# Designing a minibinder for a Clostridium MazG domain

The surface this binder covers is mostly helical and rich in glutamate and aspartate, with an adjoining loop. It belongs to a Clostridium protein containing a putative catalytic core domain of the NTP pyrophosphohydrolase MazG.

Target sequence: MKLMVLSHNDNLKQDNNTWSWNDIKEKHQEEAAELIQALTEKDNYQIAEEVLDEIQVCIGILDKLQRDGLNIEQMVLRHNKKLVNRNWKDKGVVNIQWCKNV

Starting binder, 90 residues: NDPNSAWSREYHLDRADKLERRARRALKKALKAAAKKNTPRVRRKIAMLRAILAKIKILKQQLRAGQVTYDAARRAIWGIIQMQGVVLAQ

The predicted pose of the binder on its target:
Amino acid sequence: MKLMVLSHNDNLKQDNNTWSWNDIKEKHQEEAAELIQALTEKDNYQIAEEVLDEIQVCIGILDKLQRDGLNIEQMVLRHNKKLVNRNWKDKGVVNIQWCKNV
Amino acid sequence: NDPNSAWSREYHLDRADKLERRARRALKKALKAAAKKNTPRVRRKIAMLRAILAKIKILKQQLRAGQVTYDAARRAIWGIIQMQGVVLAQ
């Protein structure tokens, strides 16, 4: 299962490589509100659509952090170690692998 | 601002289209509910959804005509999202 890391959309005149942190914050605010509305309606198809939109915002954040020099793999390892140290038990993993176009 | 920002006219029109589709689905469901049991609550929901659709129509007209700033369009989109939240939580 693969999700796109979005670059640009010529029809929308949108270039995700130029997002400011304020742009991302406002986009997150909108998507979070839409997800809450879908959850309130208990509409599974709309919930899936809105959660994937919210995940795309998060992927865009990770992409910007990586472009800015942050080691995302190390941050994930640190995060999982923290969860284990807090006695969380997993039931599986989602494998996140940053695959650049070849 | 940056001409490639996420807040272009085309971006706002696409956002308005999504909000319109969602409001029309909610309106269709409310009209079906009213046909079975036409309560004051269902009638208010229908009226609010029609008001939301009218606001979206006006915003799209203003965007196409260049009669709204991108900041004003962003605020209008956020206001519509909040209105839908109030209606759908009913």

All structures and binding effects here are computed, not measured. Each candidate carries mutations in the binder and is compared with the baseline, the best design so far, initially the starting binder.

## 1. Positions 10, 18 and 88

Problem: What is the expected effect of mutating glutamate 10 to alanine, lysine 18 to glutamate and leucine 88 to phenylalanine?

Solution: Binding is expected to diminish sharply. In the baseline, Glu10 pairs with target Lys13, Leu88 touches target Glu41, and Lys18 forms salt bridges with target Glu31, Glu34, Glu50 and Asp53. The candidate has no reliable pose. Repulsion at position 18 is plausible, but the mutations' effects cannot be separated.

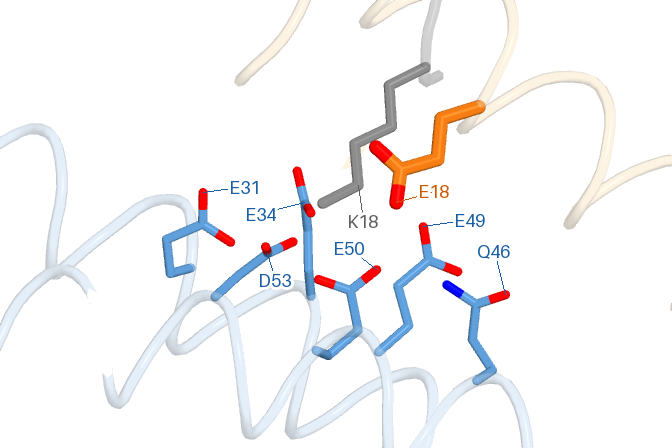
Lysine 18 (gray) to glutamate (orange), with target residues including Glu31, Glu34, Glu50 and Asp53 in blue. Each close-up shows one of several predicted models, with close polar atoms joined by dashes; only those that persist from model to model count as bonds in the text.

## 2. Position 74

Problem: How does the arginine 74 to lysine candidate bind compared with the baseline?

Solution: It is predicted to bind about equally, so the baseline stays. This helix 3 residue still touches target Glu26, but its salt bridge moves from there to target Glu30, and binder Ile81 loses contact with target Glu34. Either positive side chain apparently serves.

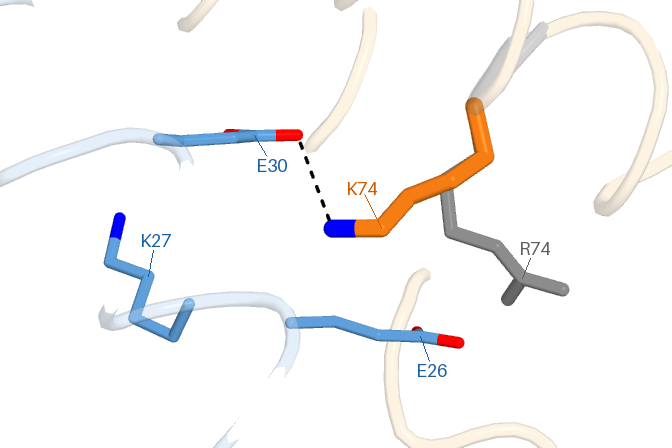
Arginine 74 to lysine, beside target Glu26, Lys27 and Glu30.

## 3. Position 4

Problem: Does asparagine 4 to valine improve recognition of the target?

Solution: No, predicted recognition worsens greatly. Binder Asn4 lies in a loop without a steady target partner, so contacts do not explain why this candidate fails to dock convincingly.

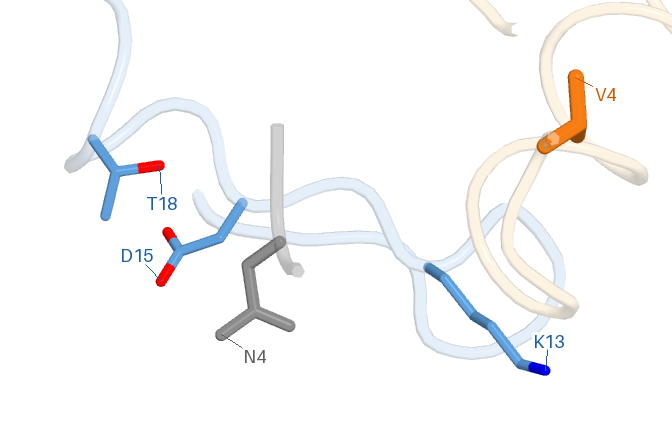
Asparagine 4 to valine, overlaid on the baseline pose near target Lys13, Asp15 and Thr18.

## 4. Position 85

Problem: How does glycine 85 to leucine look for binding?

Solution: Poor; modelled binding deteriorates. Gly85, in helix 3, only grazes target Gln37. Leucine leaves the pose uncertain, perhaps because its bulk crowds the target helix.

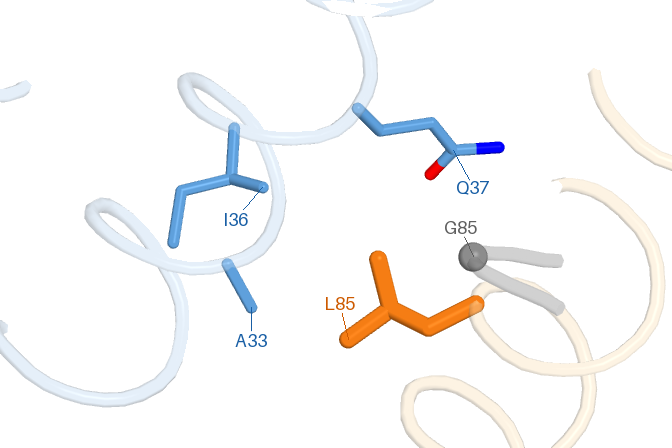
Glycine 85 to leucine, beside target Ala33, Ile36 and Gln37.

## 5. Position 29

Problem: What should we expect from lysine 29 to arginine?

Solution: Essentially no effect is expected, and the mutation is not kept. Lys29, in helix 1, has no stable partner, whereas arginine reaches target Glu41. An added salt bridge need not bring a gain.

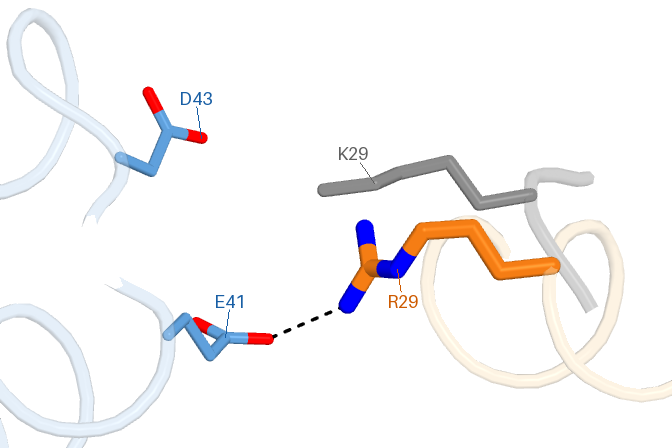
Lysine 29 to arginine, near target Glu41 and Asp43.

## 6. Positions 5, 6 and 74

Problem: How does a candidate with serine 5 to threonine, alanine 6 to methionine and arginine 74 to glutamate compare with the baseline?

Solution: It is predicted to bind far more weakly, with no dependable pose. In the baseline's loop, Ser5 lacks a steady contact and Ala6 brushes target Trp19. Glutamate at 74 may repel target Glu26, arginine's former partner, though the loop mutations could also contribute.

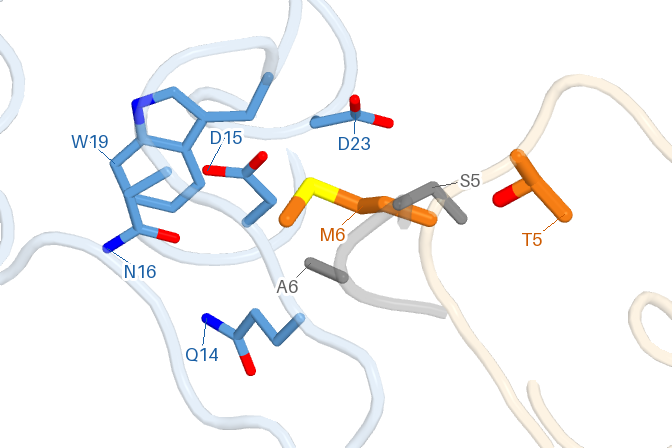
Alanine 6 to methionine and serine 5 to threonine, near target Gln14, Trp19 and Asp23.

## 7. Position 10

Problem: Is the target better recognized after mutating glutamate 10 to tryptophan?

Solution: No, computed recognition is much worse. Glu10, in helix 1, rests against target Leu12 and Lys13 and pairs with the lysine's charge. Tryptophan is neutral and bulky, and either property might explain why no clear pose emerges.

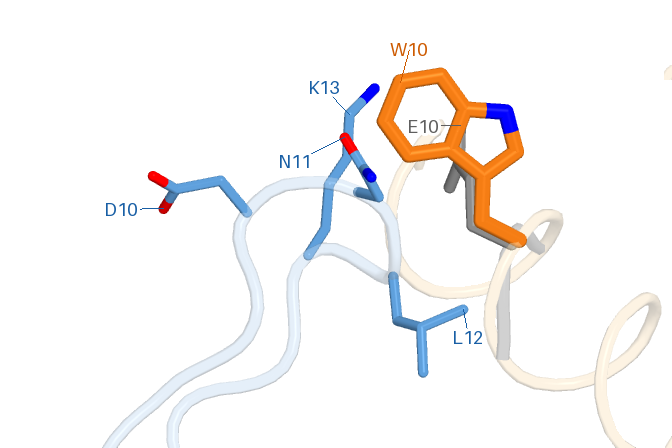
Glutamate 10 to tryptophan, overlaid on the baseline pose near target Leu12 and Lys13.

## 8. Positions 11, 74 and 88

Problem: How do tyrosine 11 to histidine, arginine 74 to methionine and leucine 88 to phenylalanine look together?

Solution: Very poor; predicted binding falls steeply, and the new contacts are unresolved. Histidine may miss Tyr11's hydrogen bond to target Lys27, methionine cannot form a salt bridge with target Glu26, and phenylalanine may fit differently against target Glu41. None can be blamed individually.

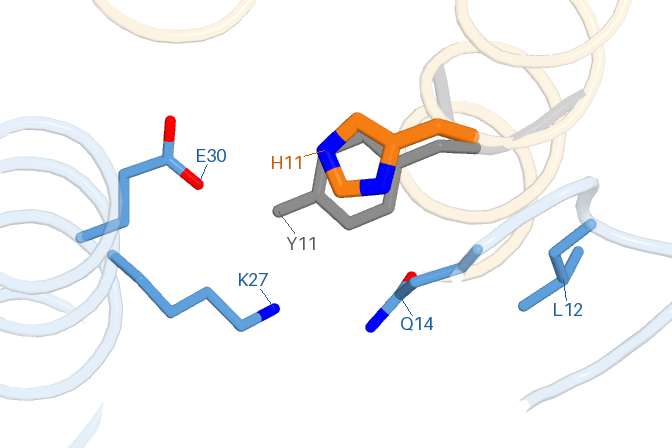
Tyrosine 11 to histidine, overlaid on the baseline pose near target Gln14 and Lys27.

## 9. Positions 18, 74 and 77

Problem: What is the expected effect of lysine 18 to arginine, arginine 74 to histidine and isoleucine 77 to lysine?

Solution: Binding is expected to diminish, and the pose becomes unreliable. Arginine may fit Lys18's acidic cluster differently, mostly neutral histidine may pair poorly with target Glu26, and lysine replaces a residue that skims target Glu30. Any of these could matter.

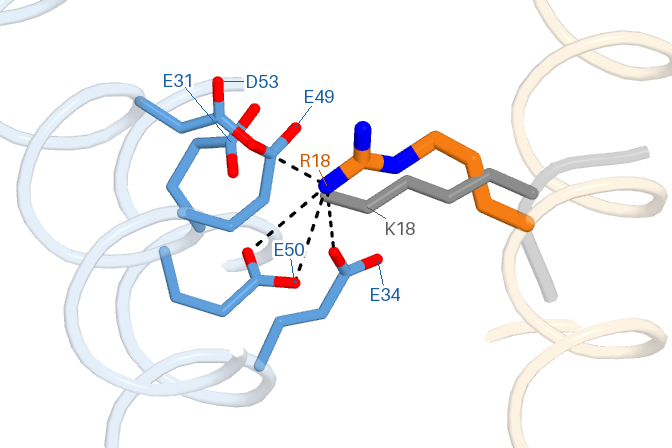
Lysine 18 to arginine, among target Glu31, Glu34, Glu50 and Asp53.

## 10. Position 10

Problem: How does glutamate 10 to alanine alone compare with the baseline?

Solution: Modelled binding is far weaker, with no settled pose. Both small and large replacements fare badly, which suggests that glutamate's salt bridge to target Lys13 and its fit against target Leu12 matter. This mutation could by itself account for candidate 1.

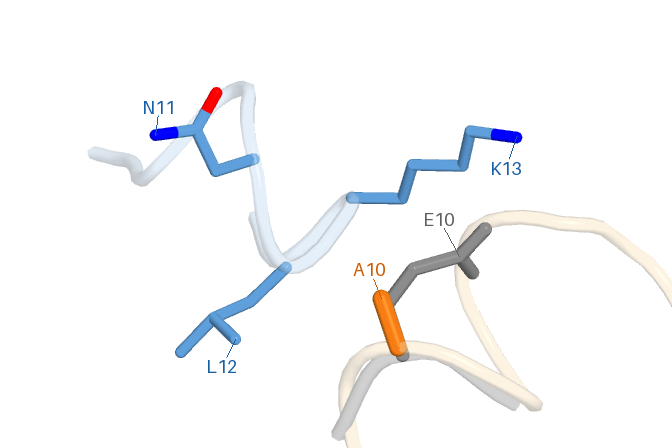
Glutamate 10 to alanine, overlaid on the baseline pose near target Asn11, Leu12 and Lys13.

## 11. Position 85

Problem: Does glycine 85 to serine improve recognition?

Solution: No; predicted recognition is about the same, so glycine stays. Serine turns a glancing contact with target Gln37 into a hydrogen bond, while binder Ile81 loses its packing against target Glu34. A small side chain seems tolerable where leucine is not.

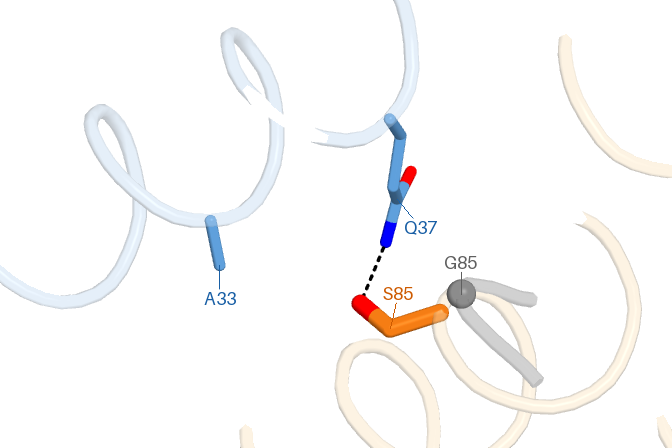
Glycine 85 to serine, beside target Ala33 and Gln37.

## 12. Position 22

Problem: How does arginine 22 to leucine look for binding?

Solution: Poor; computed binding declines. From helix 1, Arg22 forms salt bridges with target Glu34 and Glu50 and a hydrogen bond with target Gln37. Leucine can make none of these, which probably explains its uncertain docking.

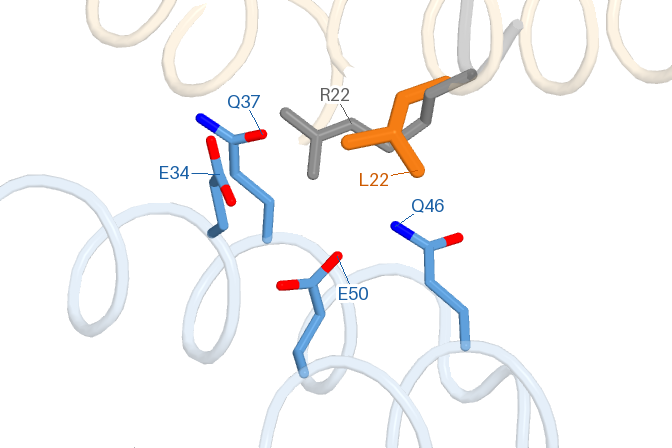
Arginine 22 to leucine, near target Glu34, Gln37, Gln46 and Glu50.

## 13. Positions 7, 74 and 85

Problem: What should we expect from tryptophan 7 to lysine, arginine 74 to asparagine and glycine 85 to tyrosine?

Solution: Weaker binding is expected, without a trustworthy pose. The candidate removes a loop ring resting on target Asp23, drops the charge paired with target Glu26 and adds bulk near target Gln37. Each mutation's share is unknown.

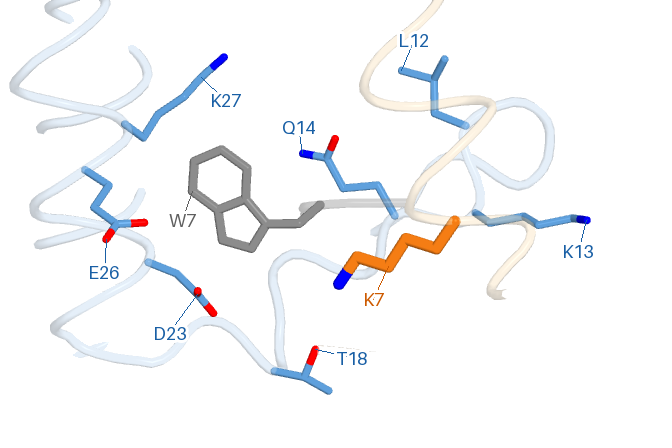
Tryptophan 7 to lysine, overlaid on the baseline pose near target Asp23, Glu26 and Lys27.

## 14. Positions 7, 22 and 84

Problem: With tryptophan 7 to tyrosine, arginine 22 to threonine and glutamine 84 to isoleucine, how does binding compare with the baseline?

Solution: It is predicted to be much weaker, and placement is uncertain. Threonine cannot keep Arg22's salt bridges, a plausible cost. The smaller ring near target Asp23 could also matter, as could replacing Gln84, which lightly touches target Gln37.

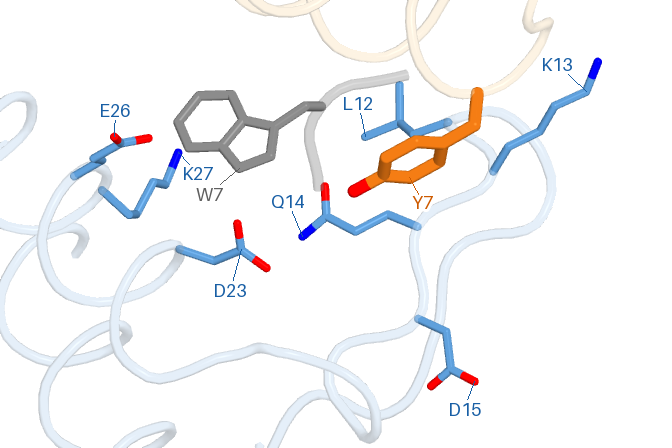
Tryptophan 7 to tyrosine, overlaid on the baseline pose near target Asp23, Glu26 and Lys27.

## 15. Position 26

Problem: Does alanine 26 to arginine improve recognition?

Solution: Yes, predicted recognition improves greatly, and this candidate becomes the baseline. Ala26, in helix 1, makes no steady contact. Arginine hydrogen-bonds to target Gln37 and lies against target Glu41, forming a salt bridge. Its length and charge appear to extend the interface.

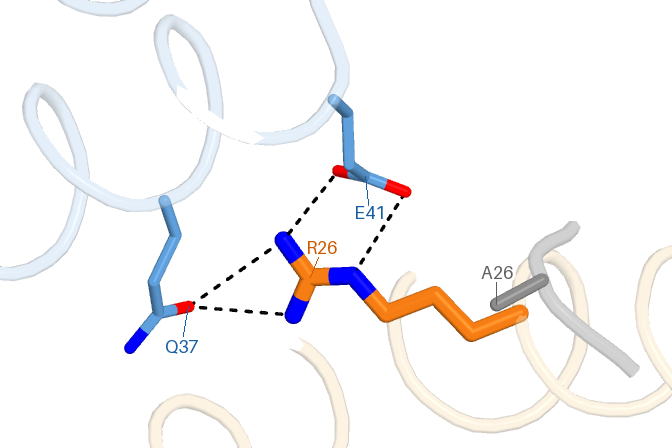
Alanine 26 to arginine, beside target Gln37 and Glu41.

## 16. Position 81

Problem: How does isoleucine 81 to threonine look for binding?

Solution: Poor; modelled binding deteriorates, so isoleucine stays. The backbone hydrogen bond from this helix 3 position to target Gln37 survives, but packing against target Glu30 and Glu34 disappears. Smaller, polar threonine probably covers their carbon stems less well.

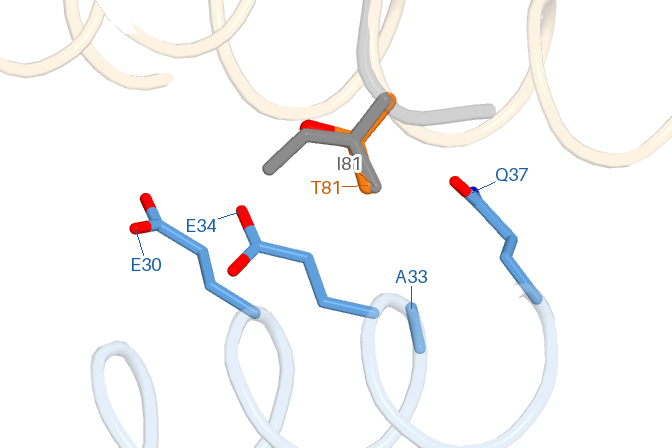
Isoleucine 81 to threonine, near target Glu30, Ala33, Glu34 and Gln37.

## 17. Positions 19, 55 and 86

Problem: What is the expected effect of leucine 19 to glutamine, lysine 55 to isoleucine and valine 86 to leucine?

Solution: They are expected to enhance binding, and all three join the baseline. Gln19, in helix 1, hydrogen-bonds to target Glu34, which leucine only grazes. Positions 55 (helix 2) and 86 (helix 3) lack steady target contacts before and after.

Elsewhere, binder Ser5 gains a hydrogen bond to target Asp23, and binder Ala6 gains backbone hydrogen bonds to target Gln14 and Asp23. Binder Trp7 loses its hydrogen bond to that aspartate, while binder Arg15 and Ile81 let go of target Glu34. No single mutation can take the credit.

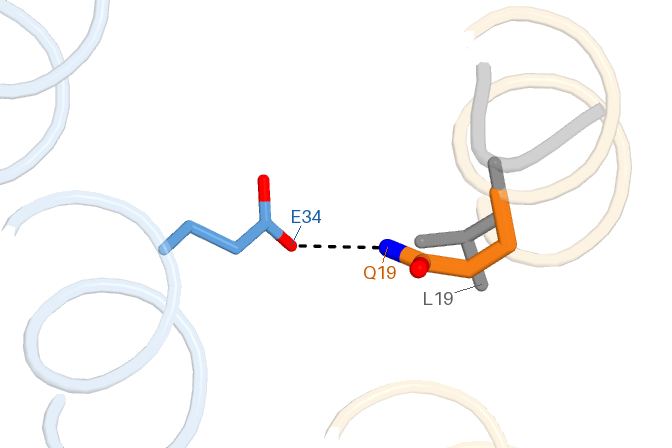
Leucine 19 to glutamine, beside target Glu34.

## 18. Position 22

Problem: How does the arginine 22 to lysine candidate bind compared with the baseline?

Solution: It is predicted to bind more tightly and is kept. Lysine retains the salt bridges to target Glu34 and Glu50, but gives up one to target Glu49 and a hydrogen bond to target Gln46, against which binder Arg25 now rests. A slimmer positive group may fit better, though the contacts do not fully explain the gain.

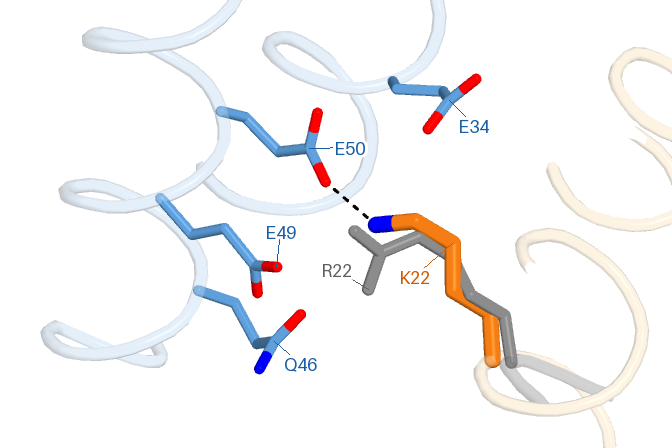
Arginine 22 to lysine, near target Glu34, Gln46, Glu49 and Glu50.

## What the target wants

Candidate 18 is the best overall, with predicted binding far better than the start. It carries alanine 26 to arginine, leucine 19 to glutamine, lysine 55 to isoleucine, valine 86 to leucine and arginine 22 to lysine.

Final sequence: NDPNSAWSREYHLDRADKQERKARRRLKKALKAAAKKNTPRVRRKIAMLRAILAIIKILKQQLRAGQVTYDAARRAIWGIIQMQGLVLAQ

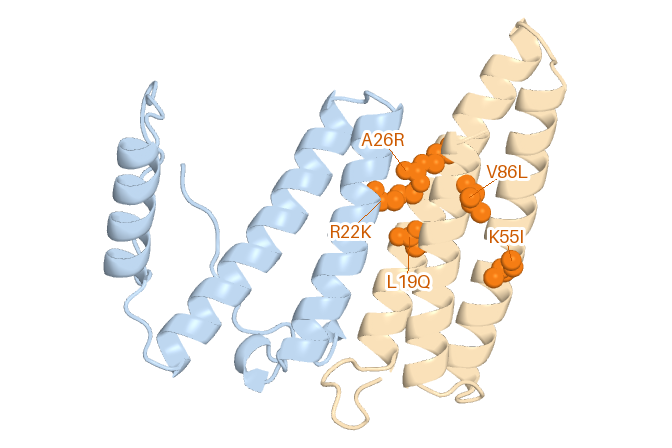
The final complex, with the target pale blue, the binder pale orange and side chains that differ from the start as orange spheres.

The predictions favor positive side chains along binder helix 1, facing the target's acids: Lys18 in the carboxylate cluster, lysine over arginine at 22, and arginine at 26. They also favor glutamate at 10, opposite target Lys13, and asparagine at 4, for reasons the contacts leave open. Binder Gln19, Ile55 and Leu86 are supported only as a group.

On helix 3, they favor hydrophobic isoleucine at 81 and accept arginine or lysine at 74 and glycine or serine at 85. Binder Trp7, Tyr11, Trp78 and Leu88 supply modelled packing, although, like Lys18, none is tested alone. The changes to avoid, as predicted, are removing the charge at 10 or 22, valine at 4, threonine at 81 and bulk at 85.